Scientist: The starting design is a nanobody against a bacterial DUF4194 domain-containing protein.

The target sequence is MNYPTKHYEIVQNLLNGKFILHKDEIFDIVSGNYDFYKMFFKKSFKYDLIKTSEVIYLASDNTSEKFSRNLMLVLAILVDYINLQGKDIYEELYKSYKISEIESIIKNSSYKSVCRNIVIEQLFKNDCQKRNIINYNSEYDTFQFTSAINVFLEQAKDISKMNYIEEEEGQKELI

The nanobody sequence is DVQLQASGGGSVQAGGSLRLSCVASQNIVDKYLMGWYRQVPGSQRERVALINDGFINYAGSVEGRFTISRDNAKNSIYLQMNNLKPEDSAVYYCRARYYDDYWGQGTQVTVSS

A model of the two together, with the target as the first chain:
């Protein structure tokens, strides 16, 4: 049995939490060897390999991490902000942002207290960047979301709607 | 001000292909959200495709047939349109979005049965 080409790179990227984007050279390699990698990660690490049309990444029942919670909360606030302005989510979400712009949106939101202990710069420049969820441009001090954010977007939309409804009915906290 | 020049439109029979190009007058393609939109007279512009460095999105009606791409060195984006249908006939516009919002002049695509 021969390992797929770039096996070391694939395993290291996925174990580090990186999303493999459809544009990445290794996306097709993992896709073409999906049954091998699915079994490899399941048997070796108890991780589930997830492939969509856009991304490949690892998930686990034990990955209820502070990072995922924090990102979904921030994303829910951002989605709510965009919706309140009547703008198209894809046109507005995927434009370039400064981190200070995200901080300002959160500070001026009705839900700022939920994010009080989140260090926005670390969330994006460290955690999101290493996972391929954003691309950071140091020349302009801006970032853009990648298609990996779509994994979180549907959940963030649900949190935004649920939080809005539950605040009217019983004031339940965001997750 | 940024100028966007769209080109590559034309007439083609159904099932044919066209390649649209959009050249920006400044080096913006690597930091702006770039896109193709189309408009039939009497209708609103509709999003066809969007691209940044790690994101590509297609309208459901063109997914699998159209491919957006970019060339940062040429400060350009492209739209490869395959298996064209009469309902793809429209004026196609390129767009560059950051804080500011620039539109090209458009290029006509006509697909005959």
């Amino acid at each position: 049995m021969n390992y797929p080409t770039k096996h070391y790179e694939i395993v290291q990227n996925l174990l580090n939490g990186k999303f493999i984007l459809h544009k990445d050279e290794i996306f097709d390699i993992v896709s073409g060897n999906y049954d091998f990698y699915k079994m490899f990660f399941k048997k070796s690490f108890k991780y589930d390999l997830i492939k969509t049309s856009e991304v490949i990444y690892l998930a686990s029942d034990n990955t209820s991490e502070k990072f995922s919670r924090n990102l979904m909360l921030v994303l829910a606030i951002l989605v709510d902000y965009i919706n309140l302005q009547g703008k198209d989510i894809y046109e507005e979400l995927y434009k370039s942002y400064k981190i200070s712009e995200i901080e300002s949106i959160i500070k001026n939101s009705s839900y700022k207290s939920v994010c009080r202990n989140i260090v926005i710069e670390q969330l994006f420049k460290n955690d999101c960047q290493k996972r391929n969820i954003i691309n950071y441009n140091s020349e302009y001090d801006t970032f853009q979301f990648t298609s990996a954010i779509n994994v979180f977007l549907e959940q963030a939309k649900d949190i935004s709607k649920m939080n809005y409804i539950e605040e009217e009915e019983g004031q339940k906290e965001l997750i | 001000d940024v100028q966007l020049q769209a080109s590559g439109g034309g007439s083609v029979q159904a099932g044919g292909s066209l390649r649209l190009s959009c050249v920006a007058s400044q080096n913006i393609v690597d930091k702006y959200l770039m896109g193709w939109y189309r408009q039939v007279p009497g209708s609103q512009r509709e999003r066809v495709a969007l691209i940044n460095d790690g994101f590509i999105n297609y309208a459901g009606s063109v997914e699998g047939r159209f491919t957006i791409s970019r060339d940062n060195a040429k400060n350009s984006i492209y739209l490869q349109m395959n298996n064209l249908k009469p309902e793809d006939s429209a004026v196609y516009y390129c767009r560059a979005r950051y804080y500011d919002d620039y539109w090209g002049q458009g290029t006509q695509v006509t697909v005959s049965s």

How does it sit?

Colleague: Everything here, structures and binding outcomes alike, is computed rather than measured. Numbering is sequential along each chain, with no antibody scheme. The nanobody's L33, L50 and F55 lie against a helical patch containing the target's Y90, E91 and Y94. Its R47, R95 and R97 form salt bridges with the target's D88, E91 and E92, respectively. CDR1 and CDR2 also reach the strand around the target's Q144.

Scientist: What does the first round's mutation, N52L in CDR2, do?

Colleague: It scores far below the starting design. The binder's N52 hydrogen-bonds to the backbone of the target's Y94 and F145 and rests against Q144. Leucine is similar in size but cannot make those bonds, which probably explains why the variant finds no reliable placement.

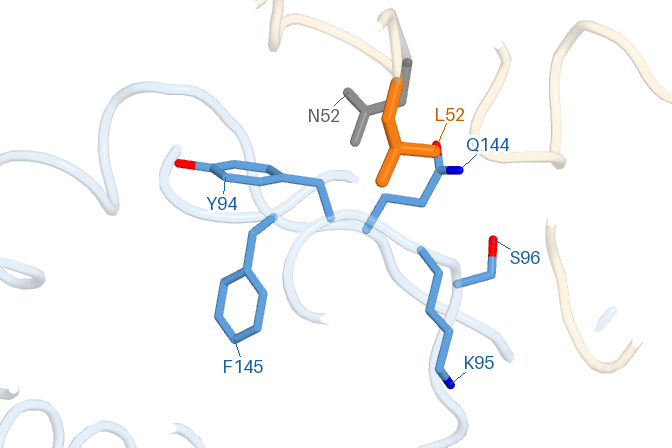
N52L near the target's Y94, Q144 and F145, with the variant laid onto the earlier pose, the old side chain gray, the new one orange and target residues blue. In every panel, a dashed line is a polar contact in that particular model; the description keeps to bonds found in a majority of the models.

Scientist: What about L33G, in CDR1?

Colleague: The calculation strongly disfavors it. The binder's L33 nestles against the target's E91, Y94 and K95. Glycine removes that side chain entirely, presumably leaving a hollow, and the binding position becomes uncertain.

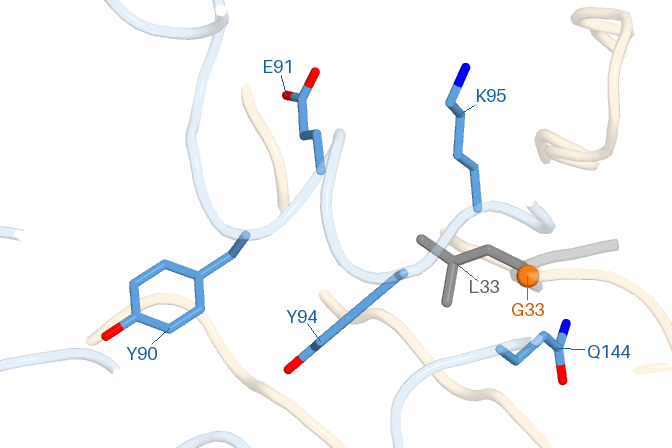
L33G beside the target's E91, Y94 and K95.

Scientist: And L33S?

Colleague: That is a far poorer predicted binder than the starting design, again without a dependable pose. Serine is short and polar, so it is unlikely to replace leucine's contact with the target's Y94 ring and the carbon stretches of E91 and K95.

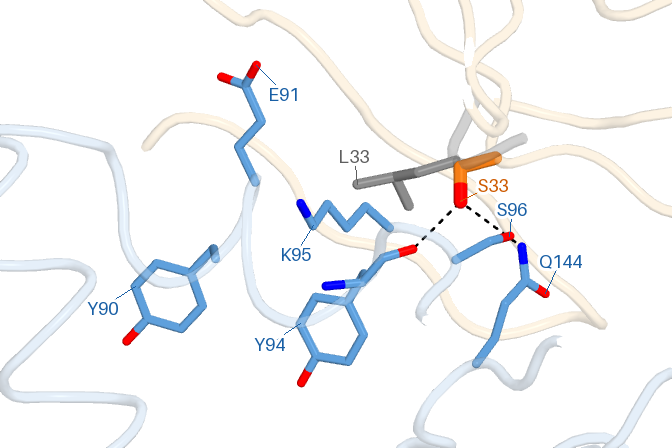
L33S with the target's E91, Y94 and K95.

Scientist: How does L33V fare?

Colleague: It also scores far below the starting design, and no convincing complex emerges. Valine is hydrophobic, but it is shorter than leucine and branches next to the backbone. I infer that reach and shape matter here as well as hydrophobicity.

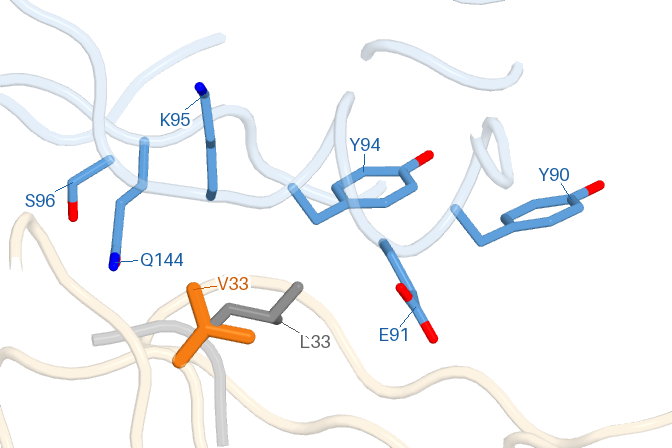
L33V near the target's E91, Y94 and K95.

Scientist: Then L33Q?

Colleague: It is disfavored by the calculation, though less severely. Glutamine trades leucine's packing for a hydrogen bond to the target's E91 backbone. Elsewhere, the binder's N52 loses its bond to the target's F145, D53 loses its packing against N135, and F55 comes off Y90. Glutamine's length may preserve a pose while its polar tip unsettles the fit. The starting design remains the running best.

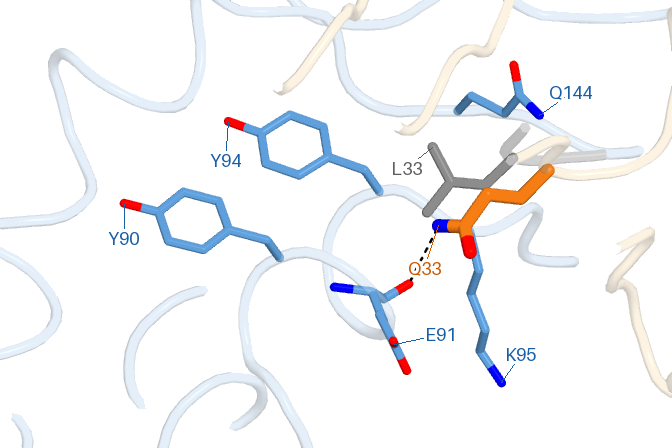
L33Q among the target's Y90, E91, Y94 and K95.

Scientist: What happens with L50H, in CDR2?

Colleague: The variant is a much poorer predicted binder. The binder's L50 lies against the target's Y90, whereas with histidine the nanobody cannot be placed with confidence. A flat, more polar ring may fit badly where leucine sits.

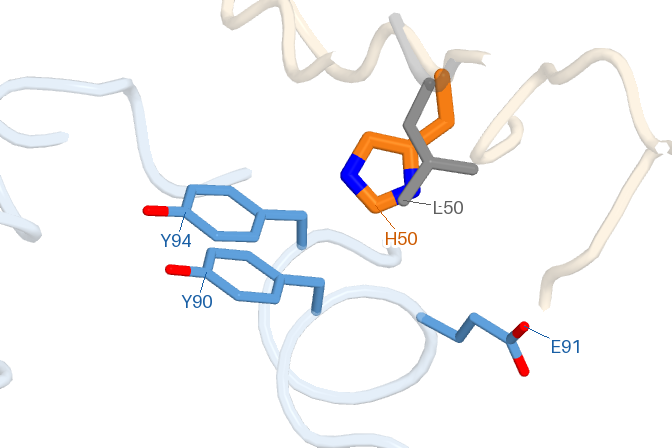
L50H near the target's Y90, E91 and Y94, with the variant laid onto the earlier pose.

Scientist: And D53W, in the same loop?

Colleague: It scores above the starting design and becomes the running best. Aspartate touches and hydrogen-bonds to the target's N135. Tryptophan gives up that bond but spreads across the target's L21, K23, N135 and T146, while its backbone bonds to Q144. The broad ring probably buries enough surface to outweigh both the lost bond and a contact lost between the binder's F55 and the target's S147.

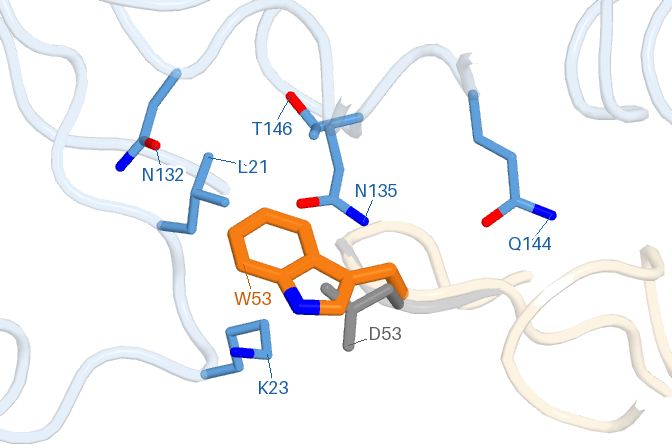
D53W amid the target's L21, K23, N135, Q144 and T146.

Scientist: With W53 carried forward, what does F55H do?

Colleague: It is heavily disfavored by the calculation. The binder's F55, in CDR2, touches the target's Y90 and Y94. Histidine keeps Y94 and hydrogen-bonds to S147, but loses Y90. The binder's K31 also gains a bond to the target's Y140. These polar gains apparently cannot replace a nonpolar ring meeting both tyrosines.

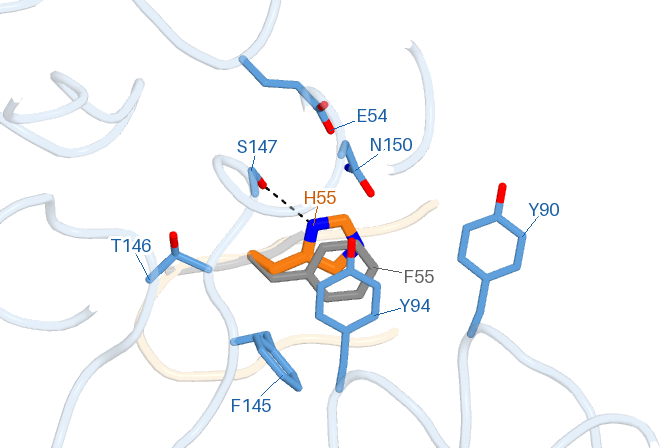
F55H with the target's Y90, Y94 and S147.

Scientist: What about N57H, further along CDR2?

Colleague: That gives a better predicted binder, so H57 joins W53 in the running best. Both asparagine and histidine lean on the target's Y90, and the binder's framework residue R47 gains a salt bridge to the target's E91. A ring may suit the tyrosine better, or the benefit may be indirect; the contacts do not settle which.

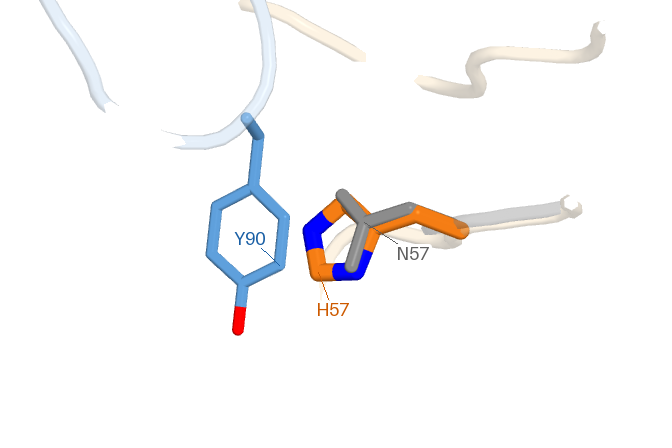
N57H beside the target's Y90.

Scientist: How does N52L behave on this background?

Colleague: It scores far below the running best. The nanobody adopts a different pose, with L52 against the target's Q155 and I159 and the bonds to the Y94 and F145 backbone gone. This suggests that asparagine helps hold the original arrangement even with W53 and H57 present.

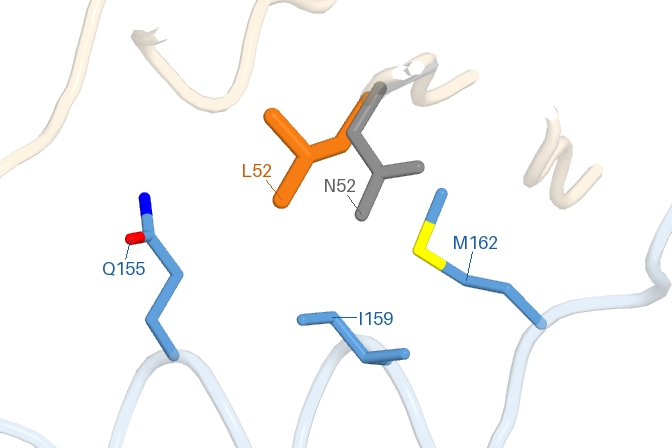
N52L near the target's Q155, I159 and M162, with the old binder laid onto the new pose.

Scientist: And L50Y?

Colleague: The calculation disfavors it by a wide margin. Leucine's contact with the target's Y90 gives way to a complex with no trustworthy arrangement. Tyrosine could in principle stack with Y90, but like histidine it may be the wrong shape for this spot.

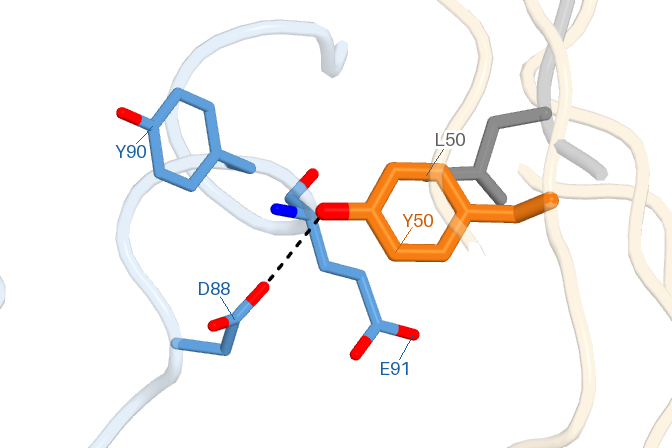
L50Y near the target's D88, Y90 and E91.

Scientist: What does Y99P do in CDR3?

Colleague: It makes a poorer predicted binder than the running best. The binder's Y99 rests against the target's E101 and hydrogen-bonds to it, whereas proline keeps no consistent contact. Losing tyrosine's reach and hydroxyl is a likely cause, and proline may also constrain the loop.

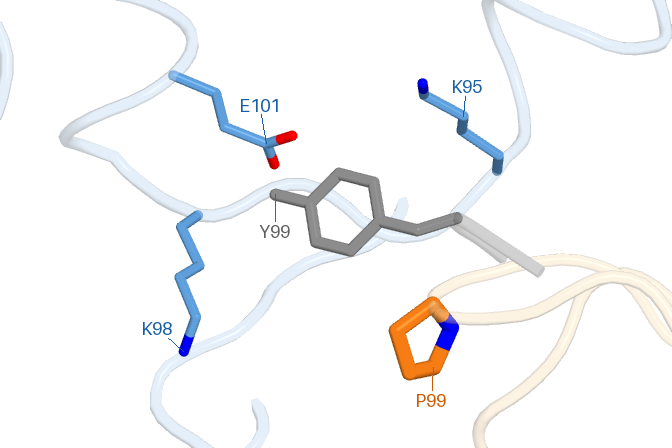
Y99P with the target's K95, K98 and E101.

Scientist: How about N52R?

Colleague: It scores far below the running best. The pose shifts, and R52 touches the target's M72 and hydrogen-bonds to Q155. Arginine can donate hydrogen bonds, but it is probably too long to make asparagine's bonds to the target's Y94 and F145. Taken with leucine, this points to a need for both compactness and polarity.

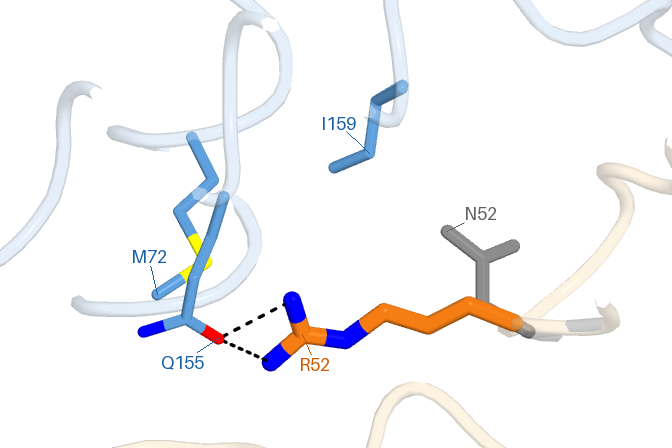
N52R near the target's M72, Q155 and I159, with the old binder laid onto the new pose.

Scientist: And K31L, in CDR1?

Colleague: The calculation favors it, and L31 enters the running best. The backbone at this position keeps its hydrogen bond to the target's S96 but loses the one to Q144. The side chain still meets the target's Y140 and now touches T142 too. Lysine makes no salt bridge here, so leucine plausibly offers better nonpolar packing without giving up a useful charge.

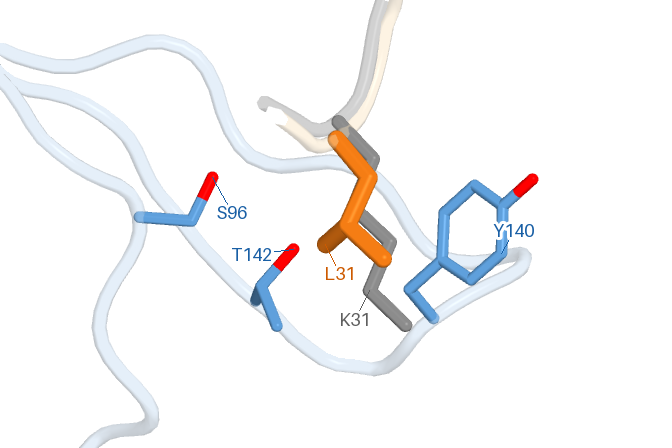
K31L beside the target's S96, Y140 and T142.

Scientist: What happens with W53D, which restores the original residue?

Colleague: It scores below the running best, so tryptophan stays. Aspartate recovers its hydrogen bond to the target's N135 but loses the contacts with L21, K23 and T146 and the backbone bond to Q144. The binder's N27 also loses a backbone bond to the target's Y140. Tryptophan's predicted advantage therefore holds with L31 and H57 present.

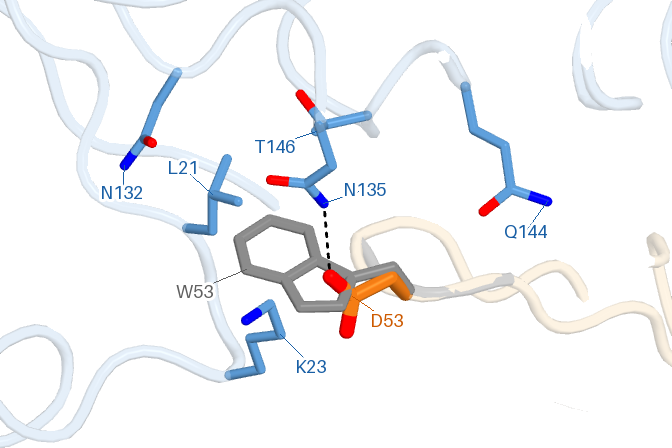
W53D amid the target's L21, K23, N135, Q144 and T146.

Scientist: And L50K?

Colleague: It is a far poorer predicted binder than the running best, with no well-defined placement. Lysine puts a flexible, charged chain where leucine meets the target's Y90. The target's E91 is nearby, but any attraction seems unable to make up for leucine's compact, nonpolar fit.

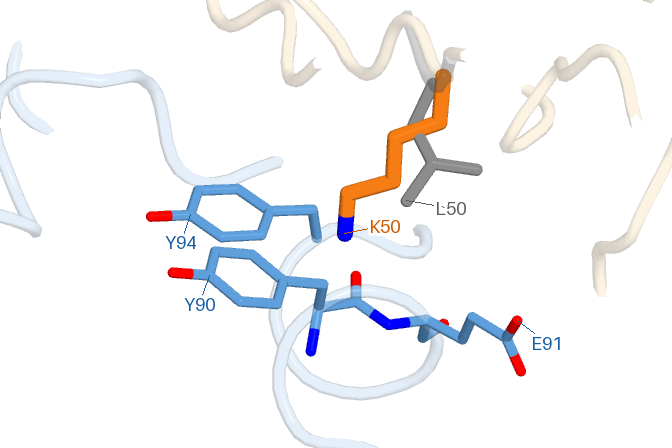
L50K near the target's Y90, E91 and Y94, with the variant laid onto the earlier pose.

Scientist: Which design comes out best overall?

Colleague: The one carrying K31L, D53W and N57H. It scores far above the starting design, and its interface is predicted with confidence.

Its sequence is DVQLQASGGGSVQAGGSLRLSCVASQNIVDLYLMGWYRQVPGSQRERVALINWGFIHYAGSVEGRFTISRDNAKNSIYLQMNNLKPEDSAVYYCRARYYDDYWGQGTQVTVSS

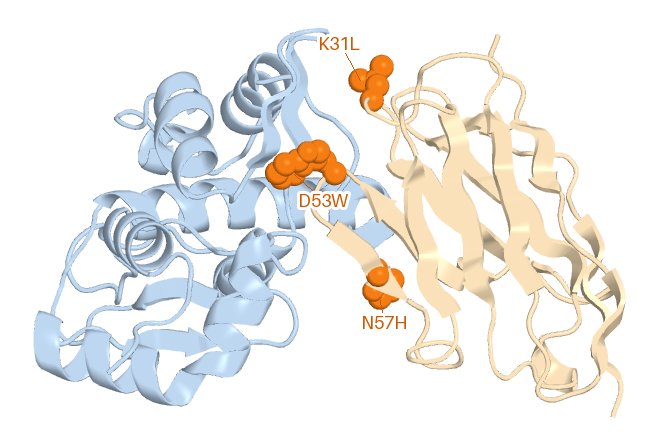
The whole final complex, with the target pale blue, the binder pale orange and the side chains that differ from the start as orange spheres.

Scientist: So what does this target want from a binder?

Colleague: The predictions favor a closely fitted nonpolar core against the target's Y90 and Y94, supplied by the binder's L33, L50 and F55. They also favor a compact, polar N52 bonding to the backbone of the target's Y94 and F145. The binder's R47, R95 and R97 pair with the target's acidic D88, E91 and E92, though no mutation tests those arginines.

Around that core, the calculation prefers a broad tryptophan at binder position 53 to cover the target's L21, K23, N135 and T146. It also prefers leucine at 31 against the target's Y140 and T142, histidine at 57 beside Y90, and tyrosine at 99 reaching E101.

The changes to avoid, going by the predictions, are smaller or polar side chains at binder position 33, rings or lysine at 50, leucine or arginine at 52, histidine at 55 and proline at 99. In these models, a new hydrogen bond does not compensate for lost packing in the core.